Q: A tryptophan stands out on one helix of the target, a DM2 domain-containing protein from Marchantiales. How does a 72-residue minibinder meet the site around it?

Target: MVLPAVKAAAAAAAKAAKKAAPKVPKAPGAVGSHGLTKAFTVSPALKKFVGTAEISRTETMKKLWAYIKDKNLQDPMAKREIVCDETLKQLFPEKERINFLEIPRLLSAHFPKKGQS

Starting binder: SQEIMDEIEDEFVDNAVLAKKMGISRSEGVREIVSYLKRNYKSSYVELFLKQFEEDPSEEMLEFKREYLLPQ

Structure prediction before any mutation:
Amino acid sequence: MVLPAVKAAAAAAAKAAKKAAPKVPKAPGAVGSHGLTKAFTVSPALKKFVGTAEISRTETMKKLWAYIKDKNLQDPMAKREIVCDETLKQLFPEKERINFLEIPRLLSAHFPKKGQS
Amino acid sequence: SQEIMDEIEDEFVDNAVLAKKMGISRSEGVREIVSYLKRNYKSSYVELFLKQFEEDPSEEMLEFKREYLLPQ
Repeated sequence: MVLPAVKAAAAAAAKAAKKAAPKVPKAPGAVGSHGLTKAFTVSPALKKFVGTAEISRTETMKKLWAYIKDKNLQDPMAKREIVCDETLKQLFPEKERINFLEIPRLLSAHFPKKGQS
Repeated sequence: SQEIMDEIEDEFVDNAVLAKKMGISRSEGVREIVSYLKRNYKSSYVELFLKQFEEDPSEEMLEFKREYLLPQ
């Protein structure tokens, strides 16, 4: 059960990502690579939120968290819960409050479905 | 089922990152994430993912595990 070649190449790419962006890990057939830095064309709502038509899940999570902290959307009495403002309701329709555990699944609706490796 | 395993991995990784950014302890965060995944996916798939992750993680996932997933 070897993680795909992503294990070694991804580690090297992660270390060197700031040097020349050698982001071409080859990783057939194992747990480990889900395209942490791979950009996807996102939904119009997410595009409006992040300001770009293509963005990775990881970068989206970082921007979303920065927004939540900047707007103080965490419930101070229940830090695992986020109170959605009008902006977040555009990303998460019909959600007044979300638990942080829901965020990756809710965000997946804004990314294209594709074969995962 | 590999598609399901990839989805489990994505949610596991993303939630571990969020739990740490939110200041939740690693052990508490991991327990909550696993419980959540078992409610959203068949438990046997979640357990298989965890076994594979434990037994043969990539170097990237080993570093990730040390940073986000090991209990304190």

A: All structures and binding outcomes here are computed predictions, not measurements. The binder's first helix lies along the target's Trp65, Met61, Phe100 and Pro104, while its second reaches the target's Arg80, Leu101 and Arg105. Each step edits the baseline, the best design so far.

Q: Would Glu11 to Tyr strengthen the binder's grip?

A: No, the predicted grip weakens. Glu11, in the first helix, rests against the target's Pro104, and the tyrosine adds contact with Arg105. But the binder shifts, and its Asn15 loses a hydrogen bond to the target's Leu101 backbone. That may cost more than the ring gains.

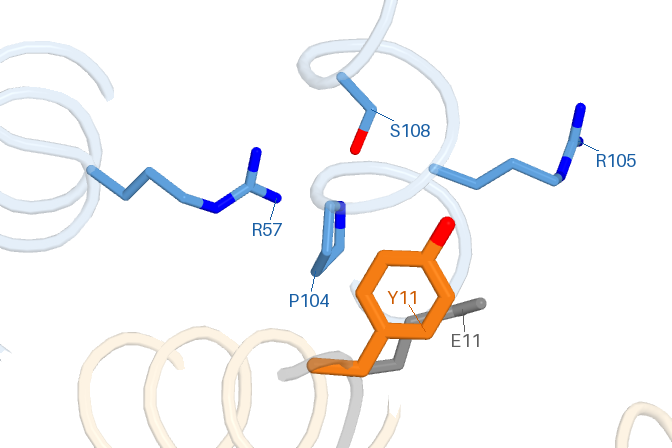
Glu11 to Tyr, with the old side chain gray, the new one orange, and target residues including Pro104 and Arg105 blue. Only one of the repeated predictions is pictured each time, with dashes for its possible hydrogen bonds; the text goes by what most predictions agree on, which may be fewer bonds.

Q: Is Val13 to Tyr favourable?

A: No, it is predicted to be unfavourable. This first-helix valine grazes the target's Leu36, and tyrosine presses against it. The pose moves, and the binder's Tyr36 switches its hydrogen bond from the target's Arg105 to the Leu101 backbone. The ring may be too bulky here.

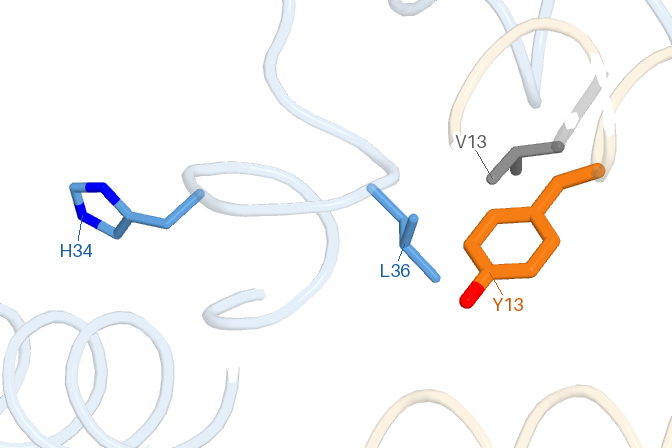
Val13 to Tyr, with the target's His34 and Leu36.

Q: Does Asp10 to Glu bind more poorly than the baseline?

A: No, predicted binding is comparable. The longer acid, still on the first helix, trades a hydrogen bond with the target's His34 for a salt bridge with Arg57, while the binder's Leu18 slips off the target's Phe100. Gains and losses seem to cancel, and Asp10 stays.

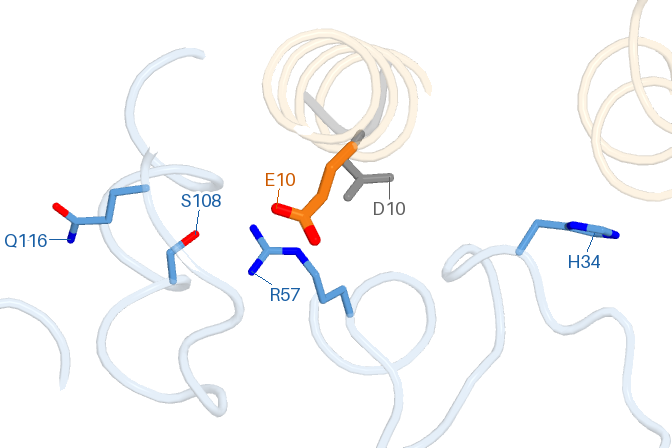
Asp10 to Glu, with the target's His34 and Arg57.

Q: Would Ile24 to Tyr leave binding unaffected?

A: No, predicted binding drops sharply. Ile24, in the loop after the first helix, nestles against the target's Arg80 and Phe100. The variant cannot be placed reliably, which suggests that this spot suits a compact hydrophobic side chain better than a large ring.

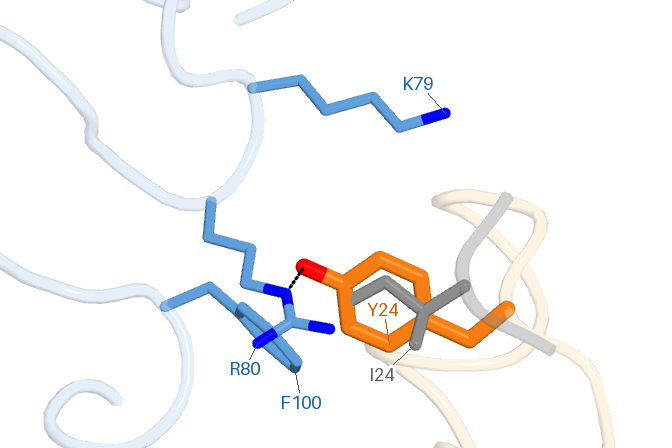
Ile24 to Tyr, with the target's Lys79, Arg80 and Phe100.

Q: Does Ser58 to Thr make it bind better?

A: No, it is predicted to bind worse. This loop serine brushes the target's Val31 and Gly32, whereas threonine keeps no consistent contact and the pose shifts. Its extra methyl may disturb the loop's shape.

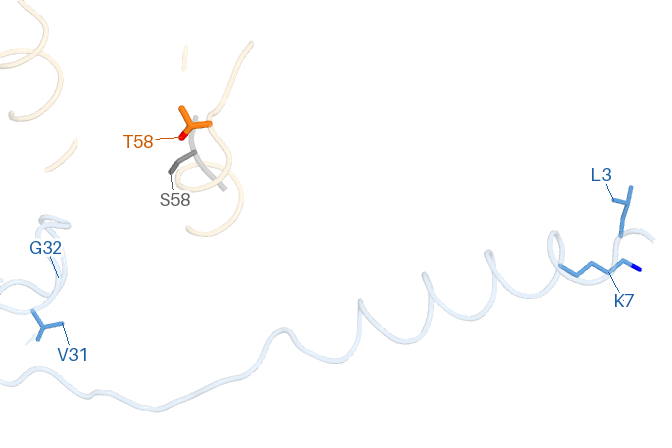
Ser58 to Thr, with the target's Val31 and Gly32.

Q: Would Glu32 to Pro tighten the grip?

A: No, the modelled grip weakens, though the variant's pose is uncertain. Glu32, in the second helix, forms a salt bridge with the target's Arg80. Proline removes the charge and tends to break helices, and either could be responsible.

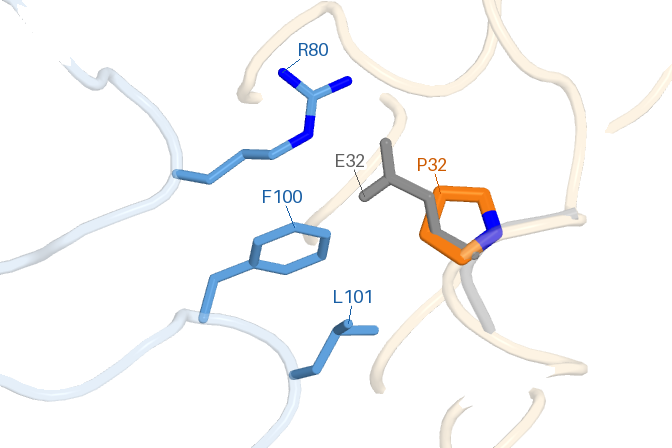
Glu32 to Pro, overlaid on the earlier pose, with the target's Arg80, Phe100 and Leu101.

Q: Is Glu9 to Asn a favourable edit?

A: No, it is strongly unfavourable in the prediction, and no dependable pose emerges. Glu9, in the first helix, only skims the target's Val31, Gly32 and His34, so its contacts hardly explain such a loss.

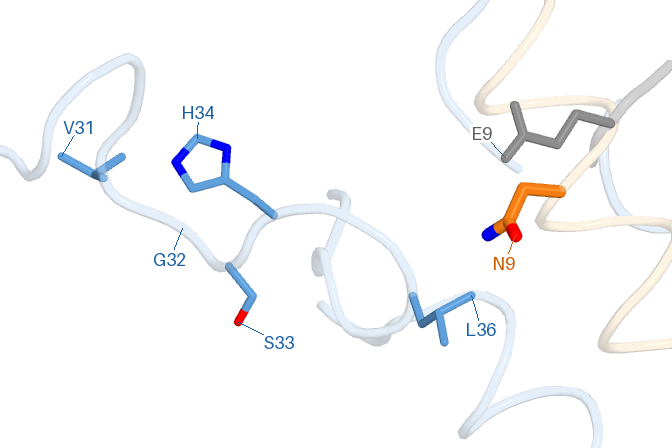
Glu9 to Asn, with the target's Val31, Gly32 and His34.

Q: Is it true that Met22 to Gln binds more poorly than the baseline?

A: Yes, predicted binding is far poorer, with no trustworthy pose. Met22, at the end of the first helix, lies against the target's Trp65, Phe100 and Arg80. Glutamine is similar in size but polar, so this aromatic patch probably needs a hydrophobic partner.

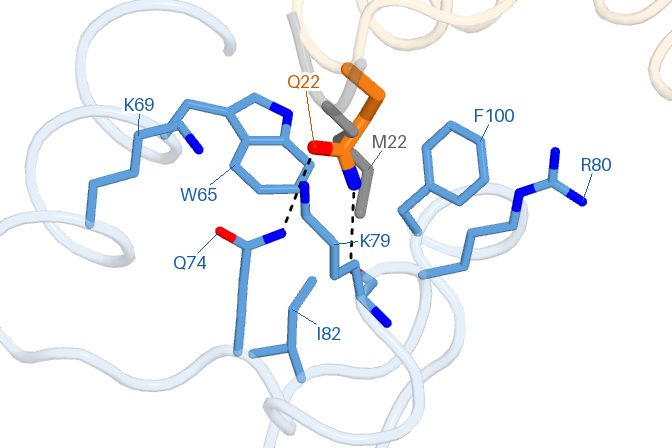
Met22 to Gln, with the target's Trp65, Arg80 and Phe100.

Q: Would Glu9 to Asp leave binding unchanged?

A: No, computed binding falls steeply, and the pose is again unreliable. Aspartate keeps the charge near the target's Val31, Gly32 and His34, so charge alone is not enough. Like asparagine, it is shorter than glutamate and a poorer helix former, which may be the trouble.

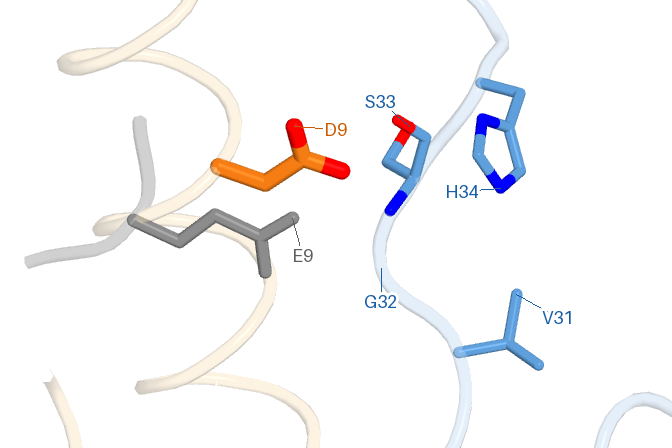
Glu9 to Asp, with the target's Val31, Gly32 and His34.

Q: Does Glu7 to Tyr improve binding?

A: No, predicted binding is worse, with the pose in doubt. Glu7, in the first helix, has no lasting contact with the target, so the contacts offer no explanation.

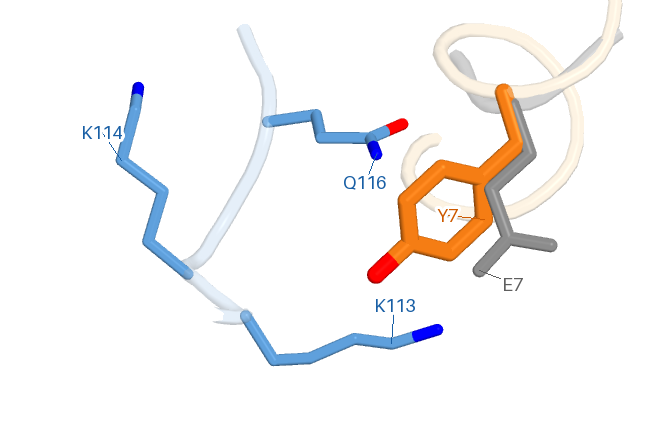
Glu7 to Tyr, overlaid on the earlier pose, with the target's Lys113, Lys114 and Gln116.

Q: Would Lys21 to Glu strengthen the grip?

A: Yes, predicted binding strengthens, and this becomes the baseline. Both residues lean from the first helix onto the target's Trp65, but Glu21 adds a backbone hydrogen bond to it. The pose adjusts, bringing the binder's Val17 against the target's Thr58. An acid also plausibly suits the target's nearby Lys62 better than another positive charge does.

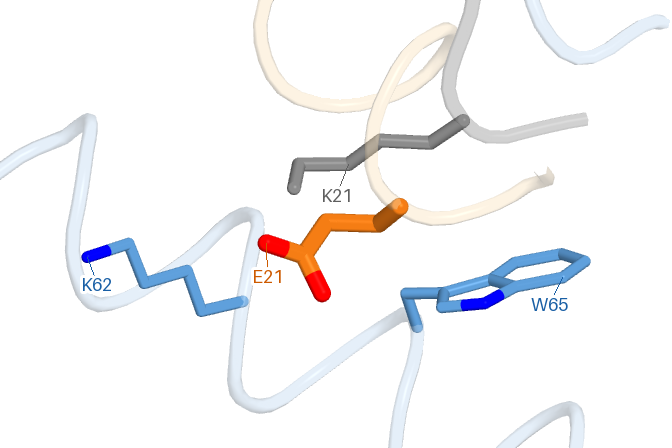
Lys21 to Glu, with the target's Lys62 and Trp65.

Q: Is Glu9 to Arg favourable?

A: It is predicted to be neutral, so Glu9 stays. In this baseline Glu9 sits against the target's Val31, a contact arginine gives up. Tolerating a charge reversal fits the idea that this position needs a long, helix-friendly residue, although asparagine and aspartate were judged on the earlier baseline.

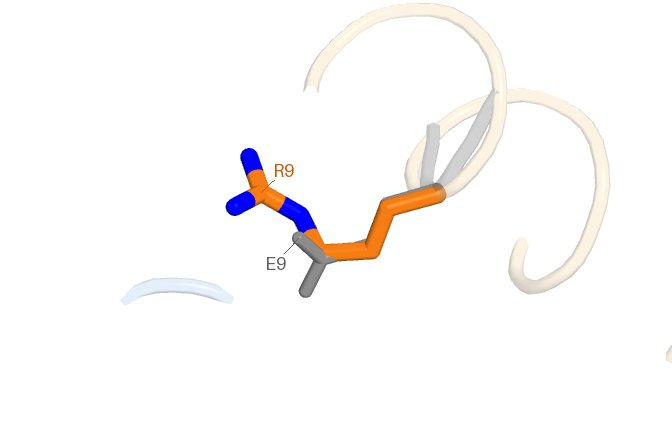
Glu9 to Arg, with the old binder overlaid on the new pose and no target residue close enough to draw.

Q: Does Glu60 to Ile bind more poorly than the baseline?

A: No, modelled binding is comparable, and the edit is not kept. Glu60, in the fourth helix, rests on the target's Leu36, while isoleucine only grazes His34, Gly35 and Leu36. As the pose shifts, the binder's Glu63 and Tyr68 reach that leucine, perhaps compensating.

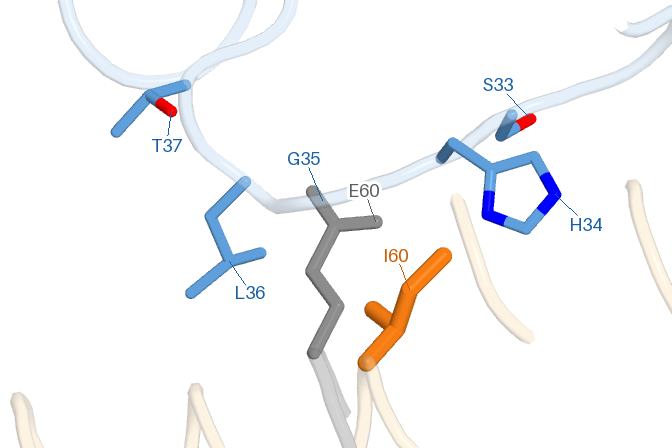
Glu60 to Ile, with the target's His34, Gly35 and Leu36.

Q: Would Asn40 to Leu leave binding unaffected?

A: Yes, the prediction is essentially unchanged, and Asn40 stays. Leucine gives up this second-helix residue's hydrogen bond to the target's Arg105, while the binder's Glu9 gains one to the target's His34. The bond to Arg105 appears replaceable.

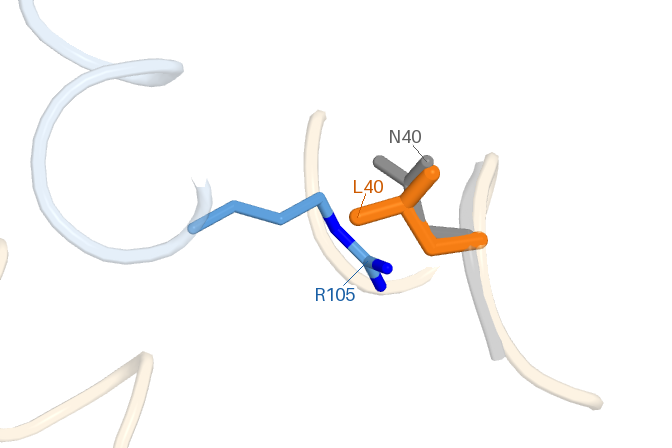
Asn40 to Leu, with the target's Arg105.

Q: Does Phe49 to Leu make it bind better?

A: Yes, predicted binding rises greatly, and Leu49 joins Glu21 in the baseline. Neither side chain at this third-helix position holds a contact with the target, so the contacts do not explain the gain. The pose shifts, and the smaller residue may let the binder's helices settle differently.

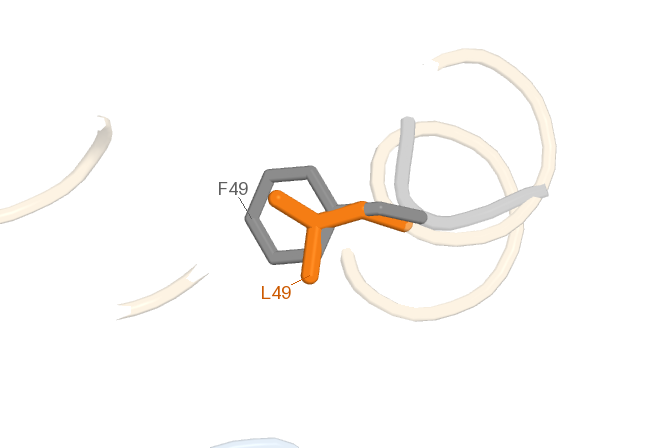
Phe49 to Leu, with the old binder overlaid on the new pose and no target residue within drawing range.

Q: Would Leu50 to Val strengthen the grip?

A: No, the computed grip weakens. This third-helix leucine brushes the target's Ala5, which valine does not reliably reach. The binder shifts and gains contacts with the target's Arg80 and His34, but its Glu21 leaves the target's Lys62. Valine's branched shape may also suit the helix less well.

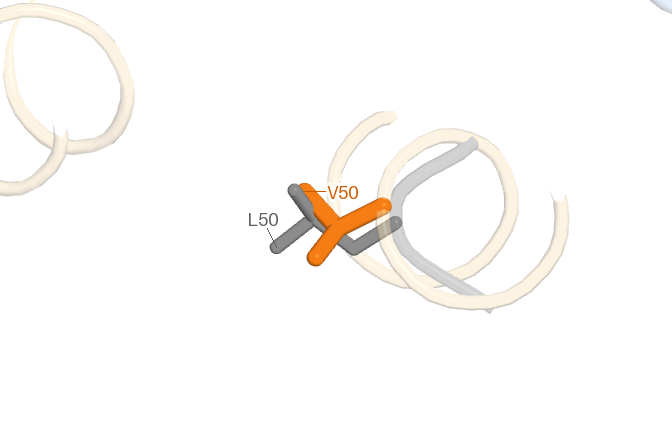
Leu50 to Val, with the old binder overlaid on the new pose and no target residue near enough to show.

Q: Is Lys38 to Tyr favourable?

A: No, the prediction is unfavourable. Neither residue at this second-helix position consistently touches the target. The pose moves and the binder's Glu54 meets the target's Ala12, but that does not account for the loss.

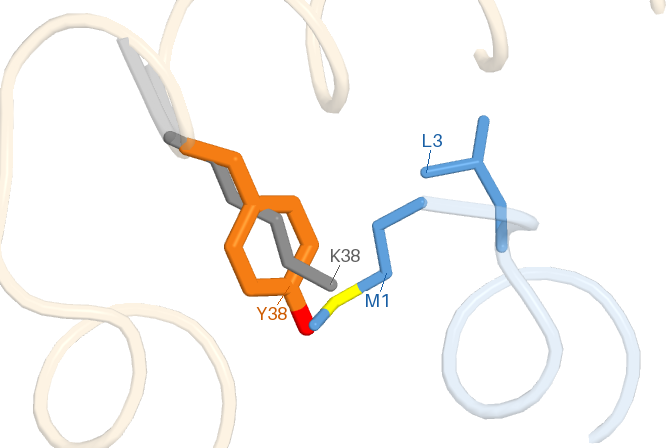
Lys38 to Tyr, with the old binder overlaid on the new pose, beside the target's Met1 and Leu3.

Q: Is it true that Glu28 to Tyr binds more poorly than the baseline?

A: Yes, far more poorly in the prediction. Glu28, in the second helix, forms a salt bridge with the target's Arg80 in the starting design but only skims it in this baseline. Tyrosine makes fuller contact, yet a negative charge near that arginine may matter more.

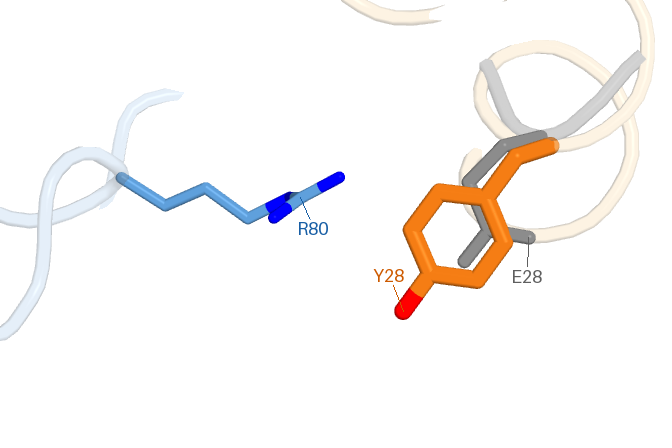
Glu28 to Tyr, with the old binder overlaid on the new pose, beside the target's Arg80.

Q: Would Ser58 to Thr leave binding unaffected on this baseline?

A: No, predicted binding drops a long way. The serine now brushes the target's Pro28 and Gly29, and threonine again loses touch as the pose shifts. Such light contacts explain little, so the binder's own loop may be what is sensitive.

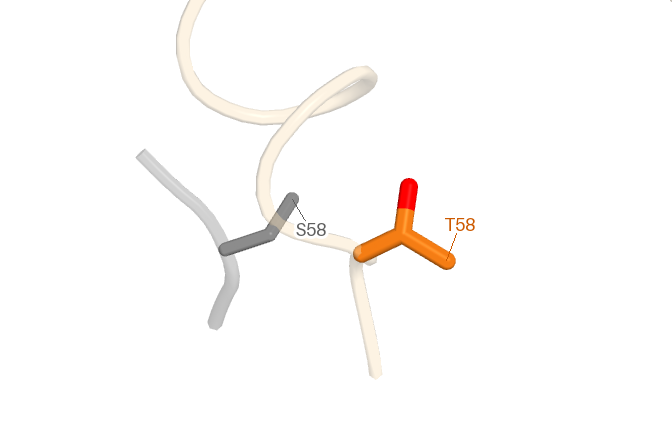
Ser58 to Thr, with the old binder overlaid on the new pose and no target residue close enough to draw.

Q: Which design comes out best?

A: The one carrying Lys21 to Glu and Phe49 to Leu. It is predicted to bind far better than the start, and its interface is modelled with confidence.

Final binder: SQEIMDEIEDEFVDNAVLAKEMGISRSEGVREIVSYLKRNYKSSYVELLLKQFEEDPSEEMLEFKREYLLPQ

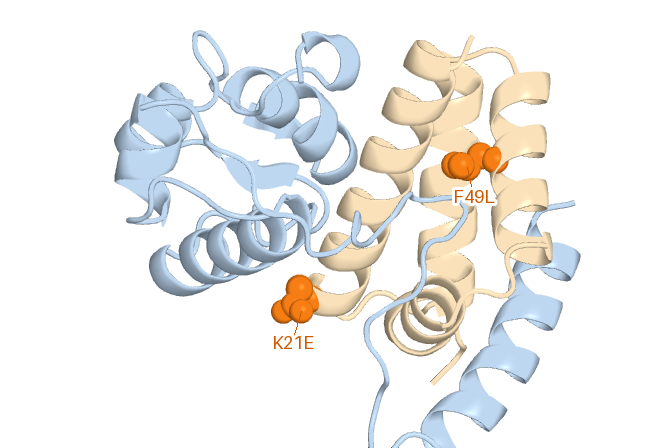
The final complex, with the target pale blue, the binder pale orange, and the edited Glu21 and Leu49 side chains as orange spheres.

Q: What does this target want from a binder?

A: The predictions favor hydrophobic side chains at binder positions 18, 22 and 24, covering the target's patch around Trp65 and Phe100. Acids suit its basic residues: the binder's Asp14 pairs with the target's Arg57, Glu32 with Arg80 and Asp10 with Lys114, while Glu21 lies beside Lys62 and Trp65. The binder's Asn15 and Tyr36 hold the target's Leu101, though these two, like Asp14 and Leu18, are never varied.

Away from the main contacts, the predictions favor leucine at binder positions 49 and 50, serine at 58 and a long side chain at 9. They disfavor a polar residue at 22, proline at 32, and tyrosine at 7, 11, 13, 24, 28 or 38, even where the ring adds contact with the target.